Q: The target is putative uncharacterized protein F40H6.5 from Caenorhabditis elegans: RMVNFANVMEVGDNITITGHIWQNASESTFNLYVGMDPKYLQSYISIHINMRWATDGIVYNYFWGMWNYQFESYSTRPFSRGLPYVLSVVRGINYYDVYGNGQFIKKFGIIGSVALHQVGAMYGYQQWNIDTVKMN

The starting antibody Fv, numbered sequentially along each chain, is: VH: QVQLVQSGAEVKKPGASVKVSCKASGYTFTSEYAMAWVRQAPGQGLEWMGNISPYGGSTDYAQKFQGRVTMTRDTSTSTVYMELSSLRSEDTAVYYCARGPYDSSRYEGTEWFDPWGQGTLVTVSS VL: EIVLTQSPDFQSVTPKEKVTITCQASQSIRSYLLWYQQKPDQSPKLLIKYASQSFSGVPSRFSGSGSGTDFTLTINSLEAEDAATYYCQQYYSTYPLTFGGGTKVEIK

Folding the sequences together gives this model.
């Protein structure tokens, strides 16, 4: 599910998505994109959140024309296949705070060059339903 | 057939700037490919300078060149440009453009360069 | 930044013999390593990606191996057209992308 924001995501803004994970899910992805009308396959990604359902882990990175595998980072997650979920991402000055089902799971640092750019869209895809999207 | 054709050799004095062009053909210029610039000093190895996305014109420069390098493109002529300012004698090198994958939907294995341009010799001497 | 140290700097090799070139990274790069060939007066050409995967059109005598910090390019039976300089490149870190110093291979 793609959502172009009406306004840029500001410092302090919280984007929350809800839905349910497929019973047989292998992978689910949530990205925040640079720009107000990004070309999702070719646009810079401010935060990439990748749920790998065969493990307990979440993989985090960014895309700035290239992936930087050295900066790949991880967390555990409070999500399970076949169950509902709530994912919240709160923008800070140079970081995102990530919450799963109300639980803090990751502070993801934004590199300086990415932090200077507007975040204008999200894309959630692969093996989960996204039922609601809310930005405060 | 994919081809990258670069502008001709240049001789510059210290303190000047140089602008090298790289014209692409044989593929959709604004597709899933970026353009890198890599230089090679005489008798030396290869040094990555940065990338430009032809699609949006976004750039990512190696920190060593930040503030001296500017990469631009012209989608109407399928051409990328690299400009290096405040030239020094150690900037004497062959400058290559090289095509690389550019696809944020594919994680892992996407940062290789093929093909490369023929190279442009830039000589900086007093 | 990640330094790639190639060995040897230079080899003079009899035709049909085996060539081994090594690339050592200053820290683990997992398998995010490429090998390029640069023939005299030509631009580089990609040979191997992801440490061991041959690029399209590369002769089967070229193979890559290794992971972590230690990587090897092998030419099983050197041909005359293989006289070139060979470079490794890492793409594990983009700050910056880096290349090895090169290994020049000549025909004895």

A: All structures and outcomes here are computed predictions, untested by experiment.

Q: What does VH glutamate 111 to histidine do?

A: The modelled interface deteriorates sharply. In CDR-H3, VH Glu111 rests against target Met66 and Tyr69, hydrogen bonding to that tyrosine and the Trp67 backbone. With histidine, the binder cannot be placed reliably. Perhaps the rigid ring fits poorly here.

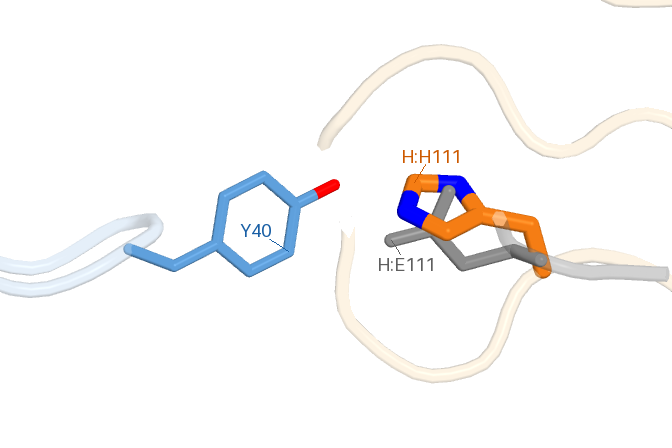
VH glutamate 111 to histidine near target Tyr40, with the old binder overlaid on the new pose, the old side chain gray, the new orange and the target blue. Throughout, dashed lines are the polar contacts of just the one model drawn; the text counts only contacts that most of the models share.

Q: And VH glutamate 111 to asparagine?

A: The modelled interface improves, making this the best design so far. VH Asn111 keeps the contact with target Met66 and the bond to the Trp67 backbone but gives up Tyr69, while VH Tyr102 leaves target Tyr44. A short, neutral amide may suit this stretch of backbone better than a charged group.

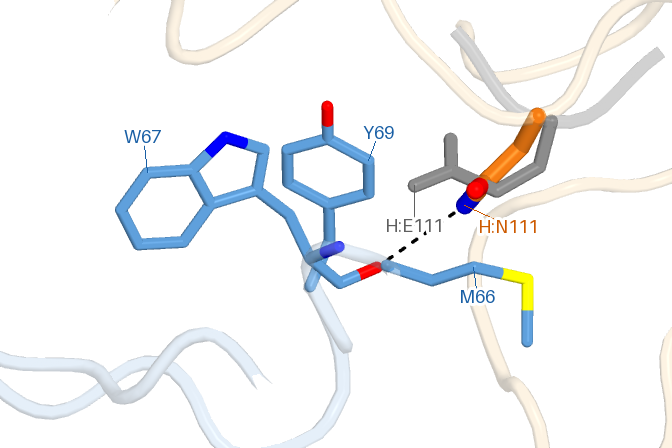
VH glutamate 111 to asparagine, with target Met66, Trp67 and Tyr69.

Q: What about adding VH serine 53 to glutamine and VH glutamate 108 to tyrosine?

A: The modelled interface deteriorates greatly, leaving no dependable pose. Beforehand, VH Ser53 has no stable contact and VH Glu108 only grazes target Tyr69. Both replacements are larger, but the contacts do not explain the loss.

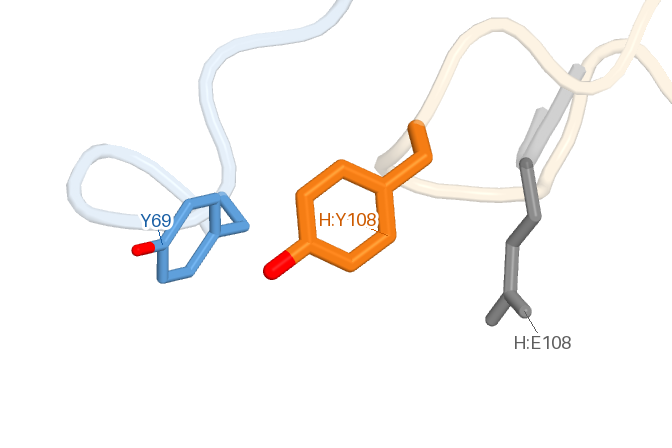
VH glutamate 108 to tyrosine, with target Tyr69.

Q: How do VH glutamate 32 to serine and VH serine 53 to asparagine fare?

A: Together they improve the modelled interface, and both carry forward. Neither old residue engages the target consistently. Now VH Ser32 in CDR-H1 brushes target Leu41 and Gln42, and VH Asn53 in CDR-H2 hydrogen bonds to that glutamine. Elsewhere, VL Arg30 loses its bond to target Tyr74 and nears the similarly charged target Arg52. The new bond may help, as may removing the acid, but their effects cannot be separated.

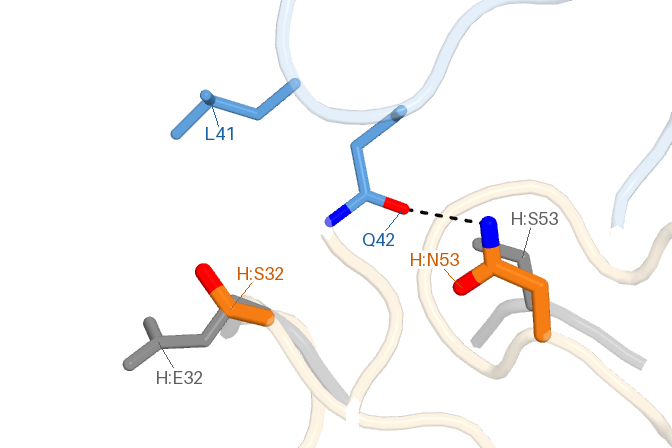
VH serine 53 to asparagine and VH glutamate 32 to serine, with target Leu41 and Gln42.

Q: What follows from VH serine 32 to tyrosine with VH arginine 106 to tryptophan?

A: The modelled interface deteriorates severely. VH Ser32 lies at the edge of target Leu41 and Gln42, and VH Arg106 bonds through its backbone to target Trp67. Either aromatic ring might crowd its loop, though no trustworthy pose remains to show this.

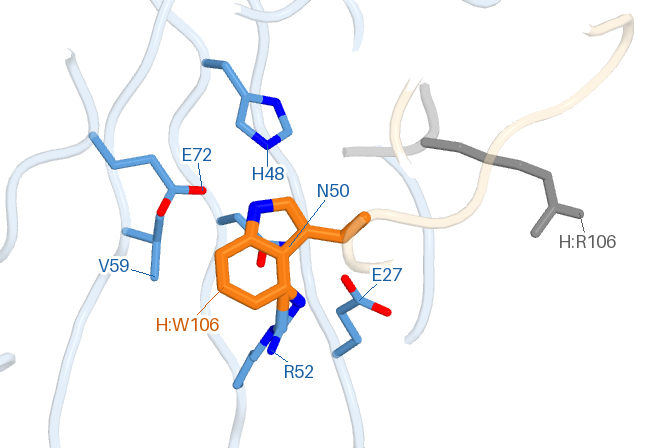
VH arginine 106 to tryptophan, old binder overlaid on the new pose, with target residues including His48, Arg52 and Glu72.

Q: And VL serine 93 to methionine?

A: This edit makes the modelled interface deteriorate steeply, and the binder's placement becomes uncertain. VL Ser93 in CDR-L3 sits against target Gln70 and hydrogen bonds to it. Methionine is longer and has no hydroxyl, suggesting that a small polar residue fits better.

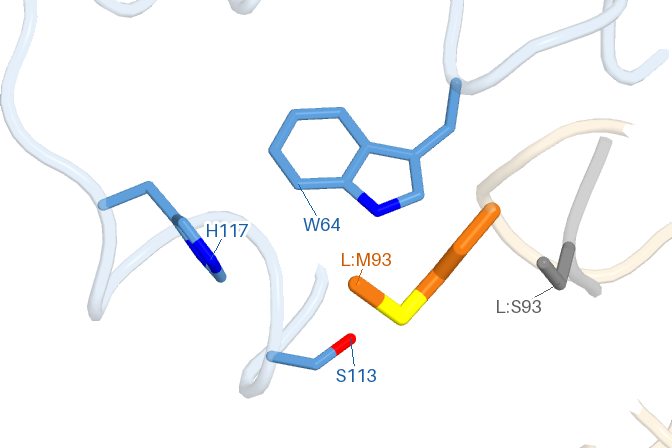
VL serine 93 to methionine, old binder overlaid on the new pose, with target Trp64, Ser113 and His117.

Q: What happens with VH asparagine 51 to methionine plus VH tyrosine 102 to leucine?

A: The modelled interface deteriorates. VH Met51 lies against target Gly65 and Met66, where asparagine only skims Met66. VH Leu102 retains contact with target Gln42, Phe63 and Gly65 but lacks tyrosine's bond to the Gln42 backbone. VH Asp60 also leaves target Met66. These losses may outweigh the added packing, though neither edit can be blamed alone.

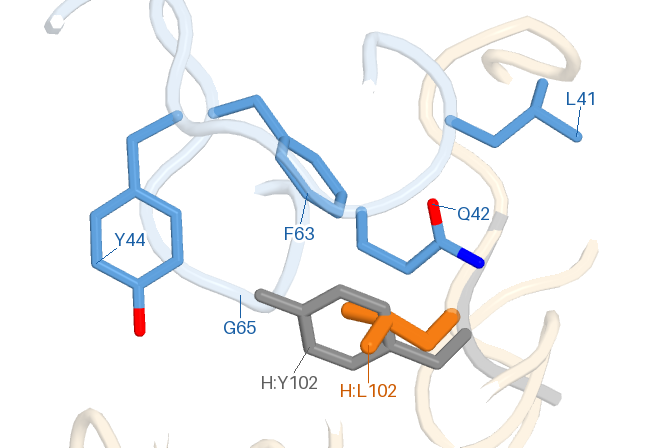
VH tyrosine 102 to leucine, with target Leu41, Gln42, Tyr44, Phe63 and Gly65.

Q: What about VH asparagine 51 to valine by itself?

A: Again the modelled interface deteriorates. Like asparagine, valine hardly reaches target Met66. VH Ser31 and Asn53 lose bonds to target Gln42, and VH Asp60 loses target Met66. New contacts, including a backbone bond from VH Thr30 to target Gln42, apparently do not compensate.

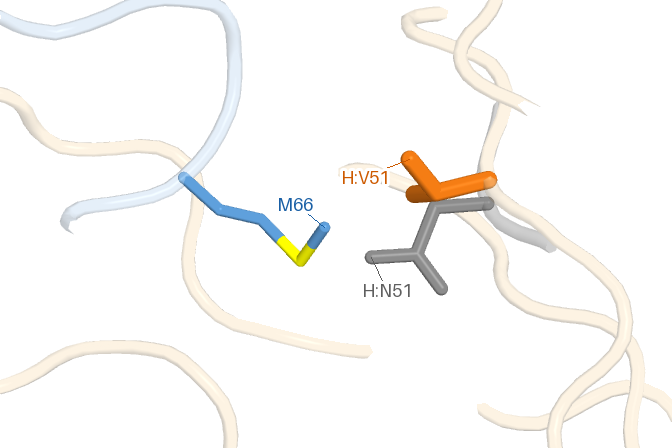
VH asparagine 51 to valine, with target Met66.

Q: And VH asparagine 51 to leucine with VH aspartate 60 to asparagine?

A: The modelled interface improves slightly, so this becomes the best design so far. Both new CDR-H2 residues nestle against target Met66, and VH Asn60 adds a bond to the target Trp64 backbone. VH Thr110 gains a bond to target Tyr69, while VH Tyr102 loses its bond to target Gln42. Leucine plausibly suits the nonpolar methionine, and an amide can donate a hydrogen bond where aspartate cannot, so either edit could contribute.

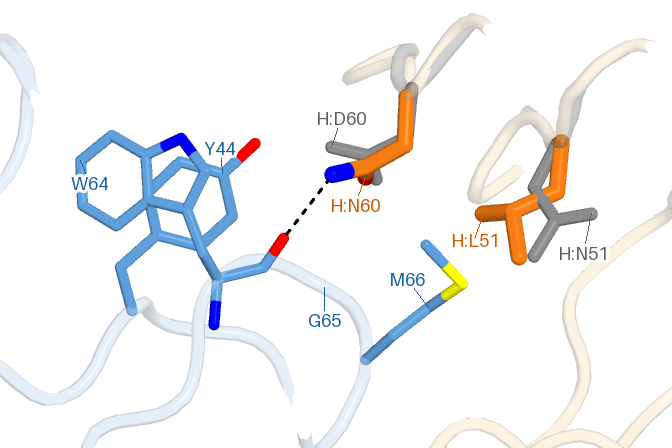
VH aspartate 60 to asparagine and VH asparagine 51 to leucine, with target Tyr44, Trp64, Gly65 and Met66.

Q: What comes of VL tyrosine 91 to phenylalanine and VL tyrosine 95 to isoleucine?

A: The modelled interface holds about level, and neither edit is kept. VL Phe91 still meets target Tyr69, suggesting the hydroxyl is dispensable. VL Tyr95 bonds to target Tyr62 and leans on Asn68 and Phe71, whereas isoleucine just grazes Asn68. New bonds elsewhere, such as VH Ser104 to the target Ser43 backbone, may offset that.

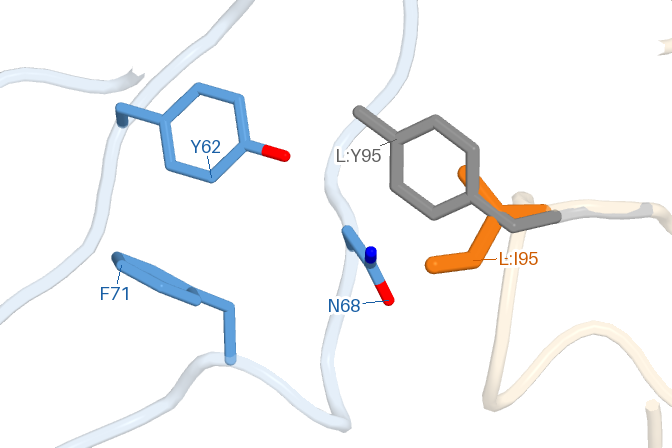
VL tyrosine 95 to isoleucine, with target Tyr62, Asn68 and Phe71.

Q: How does VL tyrosine 92 to histidine fare?

A: The modelled interface deteriorates drastically, with no credible pose. VL Tyr92 lies against target Tyr69 and Gln70 and pairs its backbone with theirs. Histidine could make the same backbone bonds, so the larger ring may be what holds them in position.

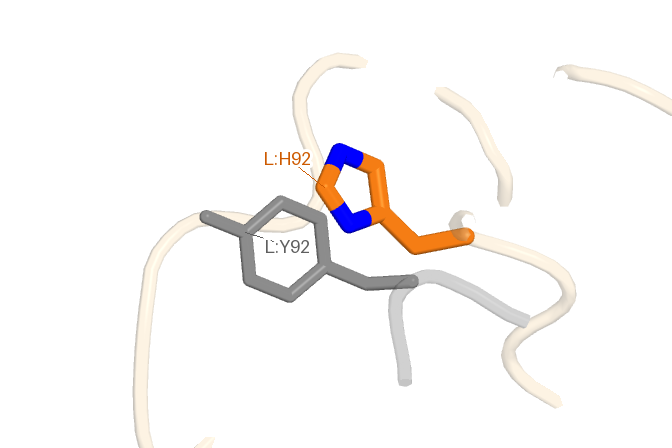
VL tyrosine 92 to histidine, with the old binder overlaid on the new pose.

Q: What about VH leucine 51 to asparagine with VL arginine 30 to aspartate?

A: The pair makes the modelled interface deteriorate heavily, leaving the pose unresolved. VH Leu51 contacts target Met66, while VL Arg30 forms a salt bridge with target Glu72 and a bond to Tyr74. Earlier designs tolerate VH Asn51, so repulsion between the two acids is a plausible cause, though it is not isolated.

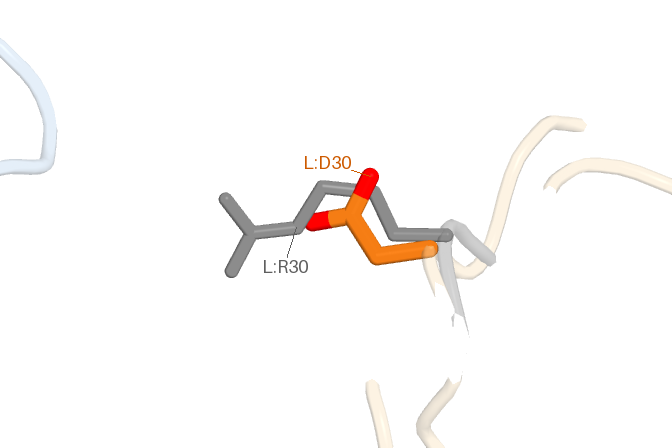
VL arginine 30 to aspartate, with the old binder overlaid on the new pose.

Q: And VL tyrosine 32 to tryptophan?

A: The modelled interface is essentially unchanged, so tyrosine stays. Either ring at this CDR-L1 position rests on target Tyr69. Contacts elsewhere come and go, and the extra bulk brings no evident benefit.

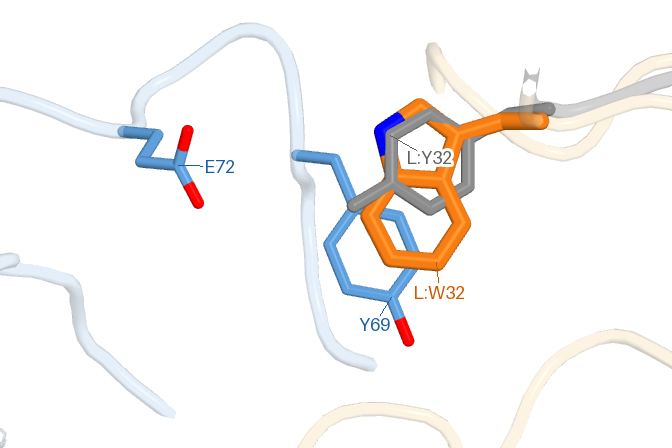
VL tyrosine 32 to tryptophan, with target Tyr69 and Glu72.

Q: What do VH leucine 51 to serine and VH serine 105 to lysine do?

A: The modelled interface stays much the same, and the best design so far stands. VH Lys105 stretches along target Tyr123 and Tyr125 and bonds to the latter through its backbone, where serine makes only glancing contacts. Meanwhile, VH positions 51 and 48 lose target Met66. Gain and loss may cancel.

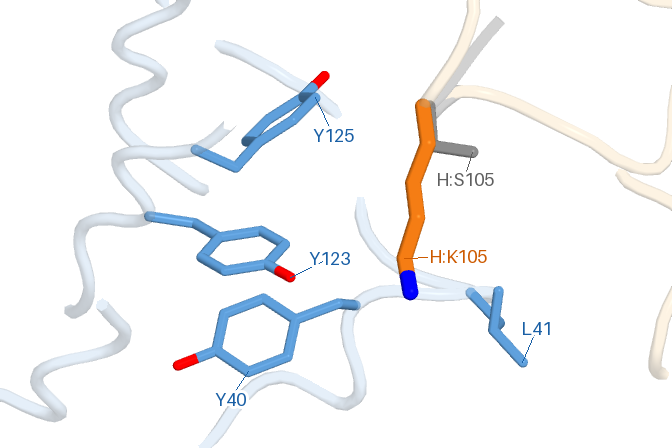
VH serine 105 to lysine, with target Tyr40, Leu41, Tyr123 and Tyr125.

Q: Which design is best overall?

A: The one carrying VH Ser32, Leu51, Asn53, Asn60 and Asn111, with VL unchanged. Its modelled interface improves greatly on the start and is predicted with moderate confidence.

Its sequence is: VH: QVQLVQSGAEVKKPGASVKVSCKASGYTFTSSYAMAWVRQAPGQGLEWMGLINPYGGSTNYAQKFQGRVTMTRDTSTSTVYMELSSLRSEDTAVYYCARGPYDSSRYEGTNWFDPWGQGTLVTVSS VL: EIVLTQSPDFQSVTPKEKVTITCQASQSIRSYLLWYQQKPDQSPKLLIKYASQSFSGVPSRFSGSGSGTDFTLTINSLEAEDAATYYCQQYYSTYPLTFGGGTKVEIK

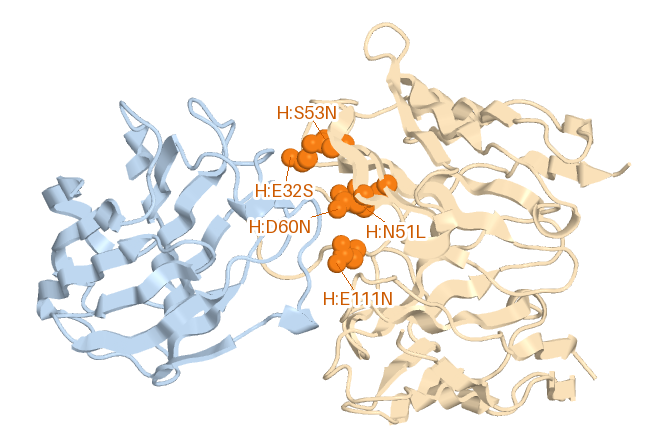
The whole final complex, with the target pale blue, the binder pale orange and side chains differing from the start as orange spheres.

Q: What does this target want from a binder?

A: The predictions favor close coverage of the target from Met66 to Glu72. Aromatic rings at VL 32, 91 and 92 and VH 107 surround target Tyr69, small polar VL Ser93 meets target Gln70, and positive VL Arg30 pairs with target Glu72. VH Trp48 and Leu51 give target Met66 nonpolar neighbors, although a design with serine at VH 51 and lysine at VH 105 does about as well.

VH Tyr55, Tyr102 and Ser104 hold the target loop around Gln42. The favored design also places neutral asparagines at VH 53, 60 and 111, bonding to target Gln42 and the Trp64 and Trp67 backbones, though only the last is supported by a single edit.

The predictions argue against histidine at VH 111 or VL 92, methionine at VL 93 and valine at VH 51. Less certainly, because the edits come in pairs, they disfavor an acid at VL 30, leucine at VH 102, glutamine at VH 53 and bulky aromatics at VH 32, 106 or 108.